Picture the surface of the target that this binder covers. Part of it is helix, part is strand, and loops join them. Greasy and aromatic side chains sit beside charged ones, so a binder has both something to pack against and charges to answer. The target is an energy transducer TonB protein from Comamonadaceae, possibly just one domain of it, and the binder is an antibody Fv, a heavy-chain variable domain paired with a light-chain one. Everything here, the structures as well as the verdicts on binding, is computed rather than measured, and any of it could be wrong.

Target sequence: MVAAPSAAETPQDYKQDAARHLYAAYAPLVRKGKLEPLLYGVAIVETELDVDGKVLGVQILRPPAAPEVGPWIVRMIQAASPLPAPARMGPGRFTEIWLVERAGTFQLDTLSEGQN

Starting design, heavy chain then light chain: VH: QVQLQQSDAELVKPGASVKISCKASGYLFIPFAIHWAKQKPEQGLEWIGYIIPVDGTTKYNEKFKGKATLTADKSSSTAYMQLNSLTSEDSAVYFCKRELGDHWGQGTTLTVSS VL: DIQMTQSPASLSVSVGETVTITCRASENIYNRLAWYQQKQGKSPQLLVYAADKLEDGVPSRFSGSGSGTQYSLKINSLQSEDFGSYYCQHEDEDSWTFGGGTRLEIK

Computed backbone of the complex, before any changes:
């Protein structure tokens, strides 16, 4: 499904639209409530978009300790392309922190509900 | 609940081929790699390779190139392993496993016998 | 390719004893090592991941340790349900390597 364009005017507001899009795309994998005390992987991820929200690239800026988590995050972001078109901000890059549990459930820092 | 259900035990003759299935349920199948491992009786585990269902990407342990072929059917959430040119050395239990977490199939016993 | 050398290959021990199983990697694996228990006829079950992190539900008598190329699984005060086979596993981003396994037999 193609996401509606983002009305966000700032990078901080755009990150929320992108995070909500990813939560909609992967709803069964989104951890509801607080994260478990010991995360399997925490990664800082940069995503590059074109003017239409198509994912041009995904880079792991800080790799997680568990080596399979990074490539898994990249596949998740690529499969959710296009993200909401950055109609007001224009094309560019944004970062997100992925908080991944051992079972393959996750939260994004932008929408995180905390950790126990 | 994540579940990987493997196909039933097989008894086959040398030289034949077999296709073992691993049906996934309880999670979103496409983005998770499925690994396969071999275990001969009274011996250790041996990694065969993996497949990533979203794009069909595979990687094989060099020992199993030409022996094993990994595929996945996205519409049925099922991963497959075909083993060719079977010999008695292929008699083993074969497991599938999802990446992330501790999610194994129950194992499929293959017996290659004349 | 990374080689994993696991020892001993087998042990016969009594309930209540303490056991140490070791796994040596051919090069630094940066704590990317798991320990599995396998009962006869069953699939492997995870005990320890990332060298020293105990999987949920695993009894605290199990512990993992080590770094670099040398890793150990320790079982304190062995229980009758602990017999079976144990495997170390190295997981990098695109391949797995298992140790040769240790059969633990209870006297």
């Amino acid at each position: 499904m193609v996401a509606a364009p983002s009305a966000a005017e700032t990078p901080q507001d755009y990150k929320q639209d992108a995070a909500r899009h990813l939560y909609a795309a992967y709803a069964p994998l989104v951890r509801k409530g607080k994260l478990e005390p010991l995360l399997y992987g925490v990664a800082i991820v940069e995503t590059e978009l074109d003017v239409d929200g198509k994912v041009l690239g995904v880079q792991i800026l800080r790799p997680p300790a568990a080596p399979e988590v990074g490539p898994w995050i990249v596949r998740m972001i690529q499969a959710a392309s296009p993200l909401p078109a950055p109609a007001r901000m224009g094309p560019g890059r944004f970062t997100e922190i992925w908080l991944v549990e051992r079972a393959g459930t996750f939260q994004l820092d932008t929408l995180s509900e905390g950790q126990n | 609940q994540v579940q990987l259900q493997q196909s039933d035990a097989e008894l086959v003759k040398p030289g034949a081929s077999v296709k073992i299935s691993c049906k996934a349920s309880g999670y979103l199948f496409i983005p998770f790699a499925i690994h396969w491992a071999k275990q001969k009786p009274e011996q250790g585990l041996e990694w065969i390779g993996y497949i990533i269902p979203v794009d069909g990407t595979t990687k094989y342990n060099e020992k199993f190139k030409g022996k094993a072929t990994l595929t996945a059917d996205k519409s049925s959430s099922t991963a497959y392993m075909q083993l060719n040119s079977l010999t008695s050395e292929d008699s083993a239990v074969y497991f599938c496993k999802r990446e992330l977490g501790d999610h194994w199939g129950q194992g499929t016993t293959l017996t290659v016998s004349s | 390719d990374i080689q994993m050398t696991q020892s001993p290959a087998s042990l016969s021990v009594s309930v209540g004893e303490t056991v140490t199983i070791t796994c040596r990697a051919s090069e630094n694996i940066y704590n990317r090592l798991a320990w599995y228990q396998q009962k006869q006829g069953k699939s492997p079950q995870l005990l320890v991941y990332a060298a020293d992190k105990l999987e949920d539900g695993v009894p605290s008598r199990f512990s993992g340790s080590g770094s670099g190329t040398q890793y150990s699984l320790k079982i304190n005060s062995l229980q009758s349900e602990d017999f079976g086979s144990y495997y170390c596993q190295h997981e990098d981003e695109d391949s797995w390597t298992f140790g040769g396994g240790t059969r633990l037999e209870i006297k």

Residues are counted straight along each chain as shown, not by an antibody numbering scheme. The prefix H: marks the binder's heavy chain and L: its light chain; residues of the target are always called the target's.

How does the starting design sit? In the model, H:F32 packs against the target's L29, W72 and G104, while H:L100 covers Y40, E68, W72 and G104 of the target. H:E99 pairs with the target's R75, and L:E55 with its R102. L:Y49 rests on the target's Y40 and R102. L:E91, a negative residue, lies close to the target's E68, which is negative too. With each substitution, ask what the old side chain was doing and whether the new one can still do it. The parent is always the best design so far.

## Trial 1: L:Y49V

If you can, tell me: with the L:Y49V variant, does the binder become less sticky toward the target?

Prediction: Yes, much less sticky. The parent stays as it was. L:Y49 is a framework residue beside CDR-L2, and its side chain packs on both Y40 and R102 of the target. Valine keeps the R102 contact but loses Y40. A likely reason is size: valine is smaller and has no aromatic ring to offer the target's tyrosine.

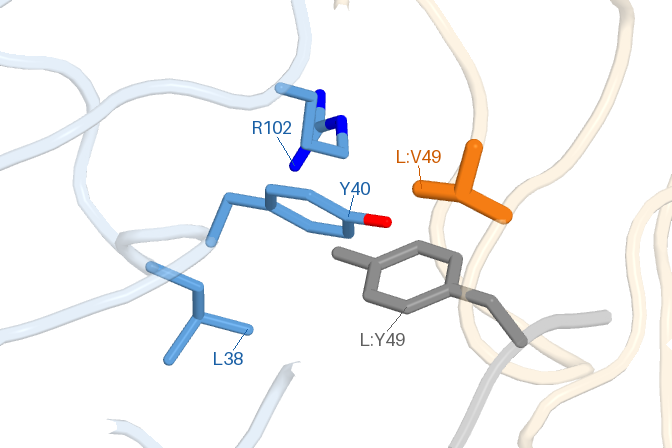
Close-up of L:Y49V, with the old side chain in gray, the new one in orange and the target's L38, Y40 and R102 in blue. Only one of the repeated predictions is pictured each time, with dashes for its possible hydrogen bonds; the description keeps to bonds found in a majority of the models.

## Trial 2: L:E91N

Would the L:E91N variant outcompete the parent for the target?

Prediction: Yes, plausibly it would, and it becomes the new parent. Position 91 lies in CDR-L3. The glutamate there sits near the target's E68, two negative charges with nothing gained between them. Asparagine is neutral and polar, and in the model it hydrogen-bonds to E68. The gain probably comes from replacing a repulsion with an attraction.

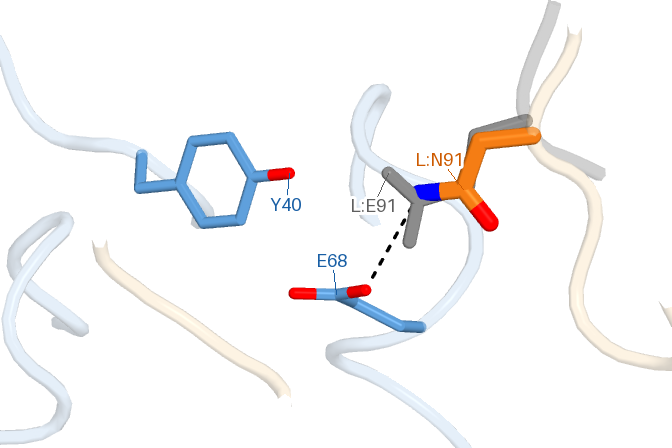
Close-up of L:E91N with the target's Y40 and E68.

## Trial 3: H:F32W

Is H:F32W harmful or helpful?

Prediction: Harmful, apparently, and by a wide margin. The parent is kept. H:F32, in CDR-H1, packs on the target's L29, W72 and G104. For the tryptophan variant the model settles on no reliable placement, so there are no new contacts to compare. Tryptophan is aromatic too, but larger; perhaps the space filled by phenylalanine doesn't suit the extra bulk.

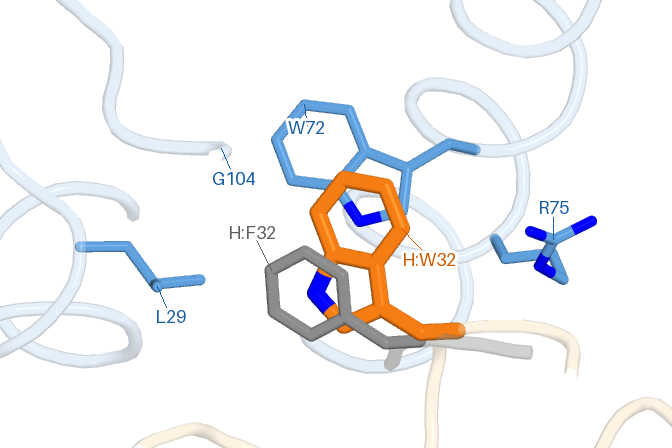
Close-up of H:F32W with the target's L29, W72, R75 and G104.

## Trial 4: L:D92Y

I'm tempted to drop L:D92Y from the panel. Would that mean missing a better binder?

Prediction: No, drop it; binding declines sharply. The parent carries on unchanged. L:D92, in CDR-L3, makes only marginal contact with the target's P67, and the tyrosine finds no lasting contact of its own. The differences lie elsewhere: H:L100 loses G104, L:K53 loses L38 and L:E93 loses P71, all on the target, while H:E99 gains packing on the target's W72. Perhaps the bulkier residue disturbs its neighbors, though the contacts can't prove it.

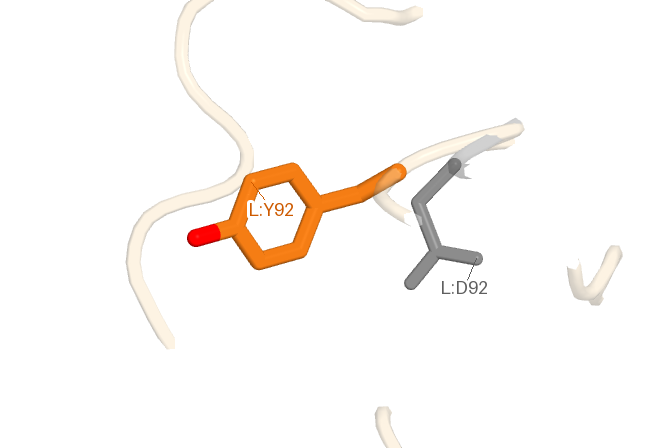
Close-up of L:D92Y, with the old binder laid onto the new pose; no target residue is close enough to be drawn.

## Trial 5: L:N91Y

Is the L:N91Y variant an improvement over the parent for binding the target?

Prediction: Yes, an improvement, and it becomes the parent. We are back at the CDR-L3 position where asparagine replaced glutamate. The asparagine's hydrogen bond to the target's E68 disappears, and the tyrosine packs on the target's P67 instead. Like asparagine, tyrosine avoids the negative charge beside E68. The further gain may come from its broad aromatic ring, which has more surface to lay against a proline.

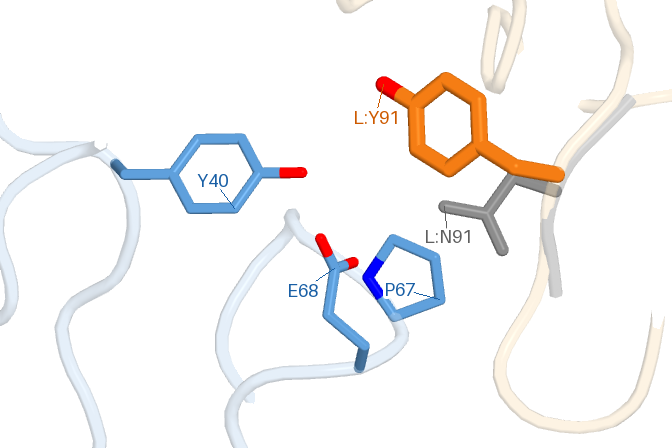
Close-up of L:N91Y with the target's Y40, P67 and E68.

## Trial 6: L:Y49F

Can you tell me whether L:Y49F improves or worsens binding to the target?

Prediction: It worsens it, by a large step, so the parent stays. Compare this with valine at the same framework position. Valine kept the target's R102 and lost Y40; phenylalanine keeps Y40 and loses R102. Phenylalanine is tyrosine without the hydroxyl group, so that polar group probably matters here, as well as the ring.

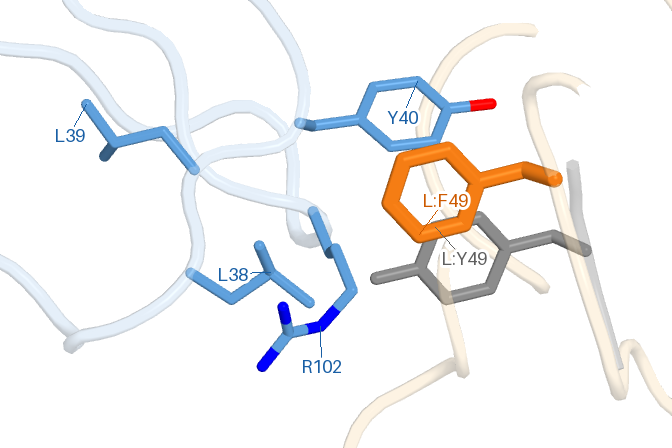
Close-up of L:Y49F with the target's L38, L39, Y40 and R102.

## Trial 7: H:F32L

If you can, tell me: does the H:F32L variant leave the binder less sticky toward the target?

Prediction: Yes, far less sticky. The parent holds. The phenylalanine in CDR-H1 packs on the target's L29, W72 and G104, and the leucine variant yields no trustworthy pose. Leucine is greasy but not aromatic, so greasiness alone seems not to be enough.

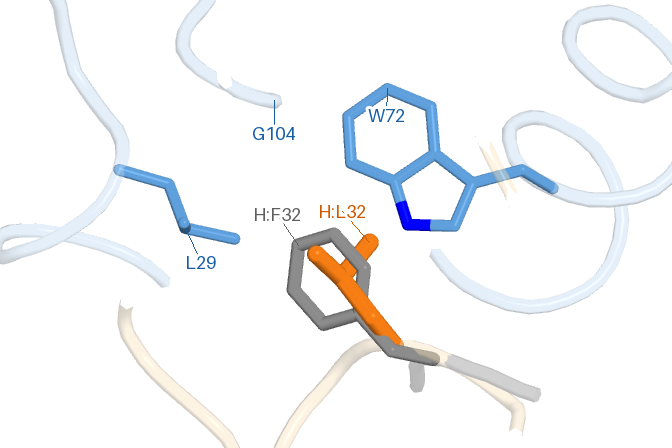
Close-up of H:F32L with the target's L29, W72 and G104.

## Trial 8: H:F32W

Would the H:F32W variant outcompete the parent, now that the parent carries tyrosine at L:91?

Prediction: No, plausibly it would lose, and heavily. The parent remains. This is the substitution of Trial 3 on a different background, and again the model finds no dependable pose. The light-chain change does not rescue the tryptophan, which fits the idea that its size is a poor match for this site.

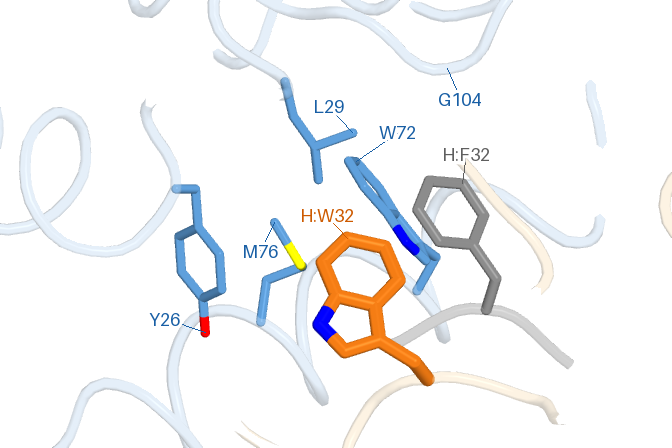
Close-up of H:F32W with the target's Y26, L29, W72, M76 and G104.

## Trial 9: H:F32E

Is H:F32E harmful or helpful?

Prediction: Harmful, apparently, and severely so. The parent is retained. Here a negative charge replaces an aromatic ring that had packed on the target's L29, W72 and G104. No firm pose emerges. A charged side chain is likely a poor partner for a leucine and a tryptophan.

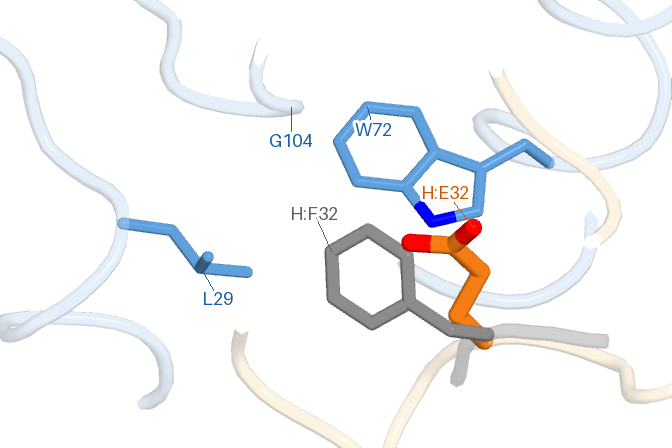
Close-up of H:F32E with the target's L29, W72 and G104.

## Trial 10: H:F32I

I'm tempted to leave H:F32I out of the panel. Would that mean missing a better binder?

Prediction: No, leave it out; binding drops a long way. The parent is untouched. Isoleucine, like leucine, is greasy without being aromatic, and once more the pose is unreliable. So a larger aromatic, two aliphatic residues and an acid all fall well short of phenylalanine here. The simplest inference is that both its ring and its size matter.

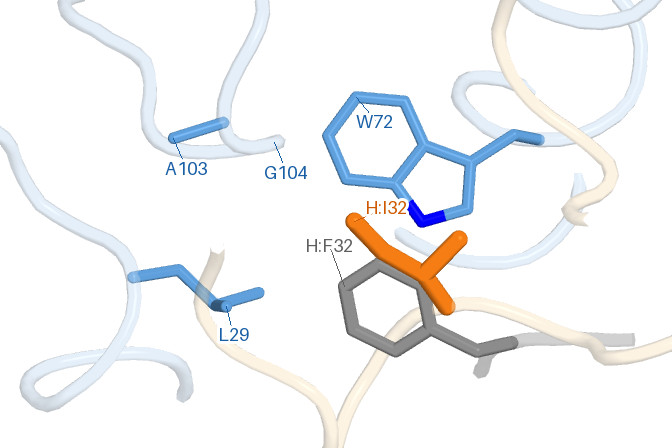
Close-up of H:F32I with the target's L29, W72, A103 and G104.

## Trial 11: H:D102V

Is the H:D102V variant an improvement over the parent?

Prediction: No, it's on par, and the parent is kept. H:D102, near the end of CDR-H3, only grazes the target's R102, and so does the valine. You might expect an aspartate near an arginine to matter, but the model shows no salt bridge between them. With little contact to lose, little probably changes.

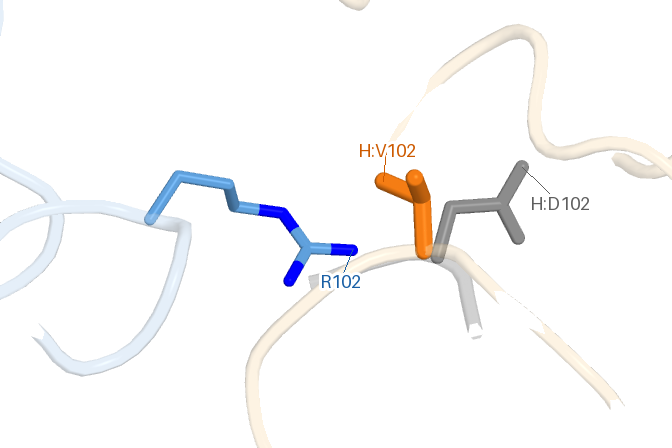
Close-up of H:D102V with the target's R102.

## Trial 12: H:E99N

Can you tell me whether H:E99N improves or worsens binding to the target?

Prediction: It worsens it, and by a lot, so the parent stands. In CDR-H3, H:E99 forms a salt bridge with the target's R75. Asparagine has no charge to give, and only brushes the target's E68. H:D55 does pick up a salt bridge with R75, but the backbone hydrogen bond from H:P31 to R75 goes, as does the packing of L:K53 on the target's L38. The substitute pairing apparently doesn't make up for the loss.

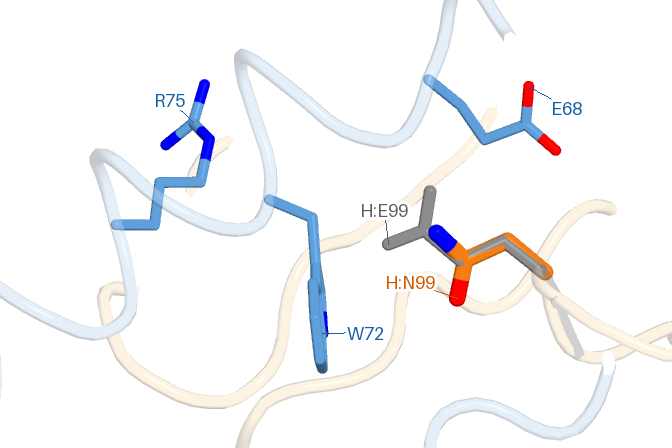
Close-up of H:E99N with the target's E68, W72 and R75.

## Trial 13: H:I52W

If you can, tell me: with H:I52W, is the binder less sticky toward the target?

Prediction: Yes, much less sticky, and the parent is unchanged. H:I52, in CDR-H2, packs on the target's R75, and so does the tryptophan. The listed contacts therefore don't explain the drop. Tryptophan's greater bulk is one possible culprit.

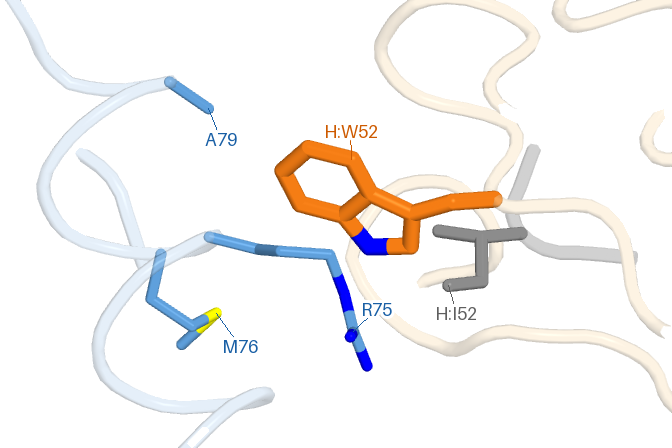
Close-up of H:I52W with the target's R75, M76 and A79.

## Trial 14: L:R32I

Would the L:R32I variant outcompete the parent?

Prediction: Plausibly not; they look evenly matched, so the parent stays. L:R32, in CDR-L1, packs on the target's P67, and isoleucine does the same. L:E93 also gains contact with P67, without a visible benefit. The arginine's charge had no partner on the target in the model, which may be why losing it costs so little.

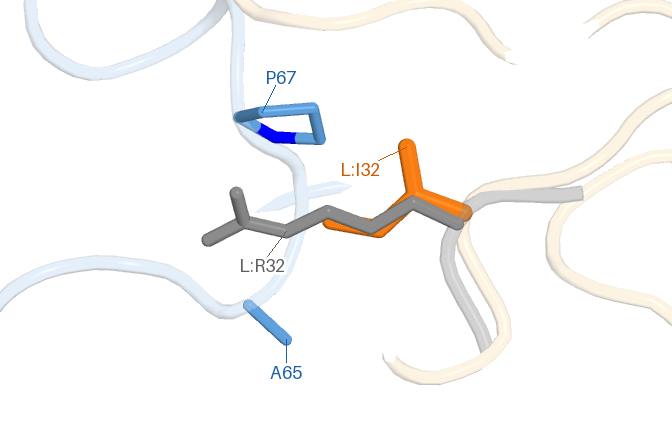
Close-up of L:R32I with the target's A65 and P67.

## Trial 15: H:E99K

Is H:E99K harmful or helpful?

Prediction: Harmful, apparently, and strongly. The parent is kept. Where asparagine removed the negative charge, lysine reverses it, placing a positive residue where the target's positive R75 had a negative partner. No credible pose results. Repulsion is the likely reason, and both variants suggest that the negative charge matters here.

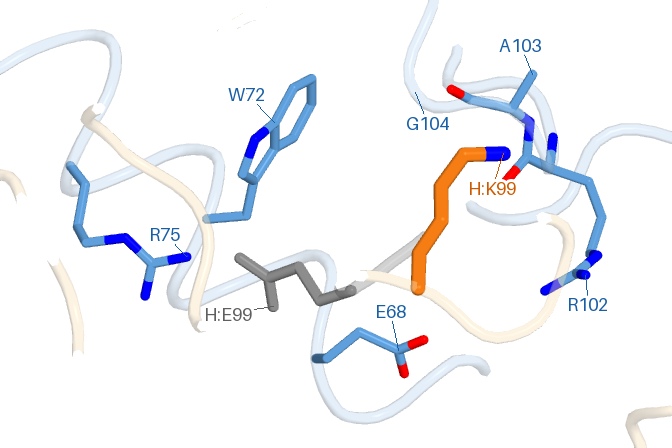
Close-up of H:E99K, with the variant laid onto the earlier design's pose, and the target's E68, W72, R75, R102, A103 and G104.

## Trial 16: H:P31I

I'm tempted to drop H:P31I from the panel. Would that mean missing a better binder?

Prediction: Yes, keep it; it binds better, and it becomes the parent. H:P31, in CDR-H1, packs on the target's M76 and makes a backbone hydrogen bond to R75. Isoleucine keeps both and adds packing on the target's Y26 and R75. Nearby, H:V54 now packs on R75 and L:E93 on P67. The larger greasy side chain probably helps by covering more of the target.

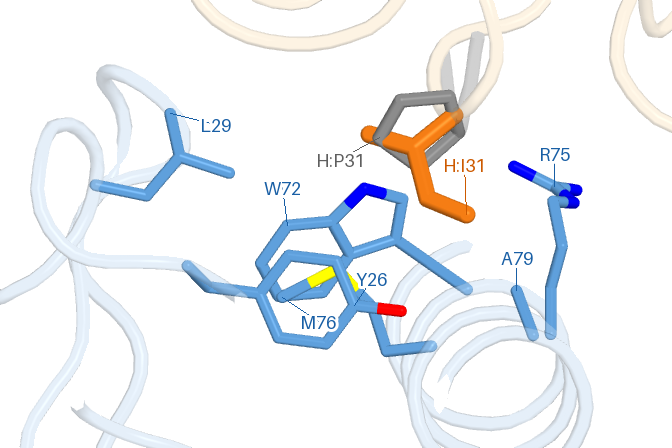
Close-up of H:P31I with the target's Y26, L29, W72, R75, M76 and A79.

## Trial 17: H:R98F

Is the H:R98F variant an improvement over the parent?

Prediction: No, it's a large step backward, and the parent stays. The side chain of H:R98, in CDR-H3, hydrogen-bonds to the backbone of the target's A103. Phenylalanine cannot make that bond with its side chain, and the model gives no clear pose. Losing a polar partner is the likely cost.

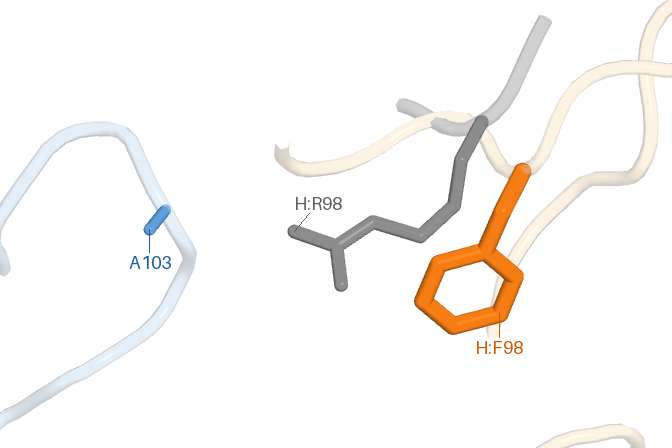
Close-up of H:R98F with the target's A103.

## The design that stands

The best design is the parent from Trial 16. It differs from the start at two positions, L:E91Y (reached by way of asparagine) and H:P31I, and is predicted to bind far better than the starting design.

Final design, heavy chain then light chain: VH: QVQLQQSDAELVKPGASVKISCKASGYLFIIFAIHWAKQKPEQGLEWIGYIIPVDGTTKYNEKFKGKATLTADKSSSTAYMQLNSLTSEDSAVYFCKRELGDHWGQGTTLTVSS VL: DIQMTQSPASLSVSVGETVTITCRASENIYNRLAWYQQKQGKSPQLLVYAADKLEDGVPSRFSGSGSGTQYSLKINSLQSEDFGSYYCQHYDEDSWTFGGGTRLEIK

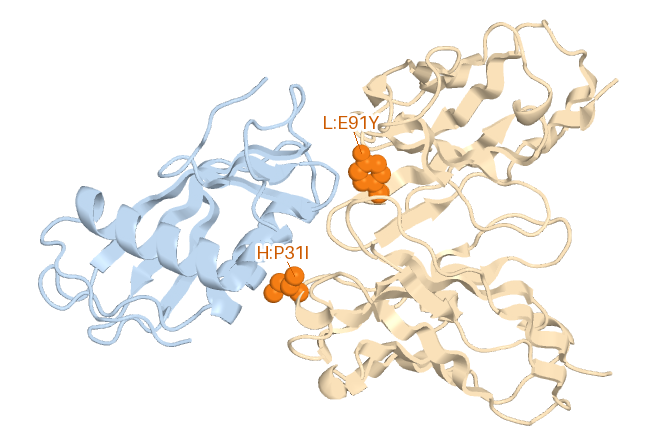
The whole final complex, with the target in pale blue, the binder in pale orange and the side chains that differ from the start as orange spheres.

## What this target wants from a binder

So what do the predictions favor? At H:32, keep phenylalanine against the target's L29, W72 and G104; every replacement tried there falls far behind. At H:99, keep a negative charge for the target's R75, and avoid neutral or positive substitutes. At H:98, keep the arginine that reaches the backbone of A103, though only one alternative was tried.

At L:49, keep tyrosine, since the ring and the hydroxyl both seem to count against the target's Y40 and R102. At L:91, avoid a negative charge near the target's E68: a neutral polar residue looks better, and an aromatic one that packs on P67 better still. At H:31, a greasy side chain larger than proline is favored beside the target's Y26, R75 and M76.

Be wary of bulk at H:52 and L:92, where a large aromatic residue is predicted to cost a great deal for reasons the contacts leave unclear. L:32 and H:102 look tolerant, on the evidence of a single substitution each, so they are freer places to make changes for other purposes.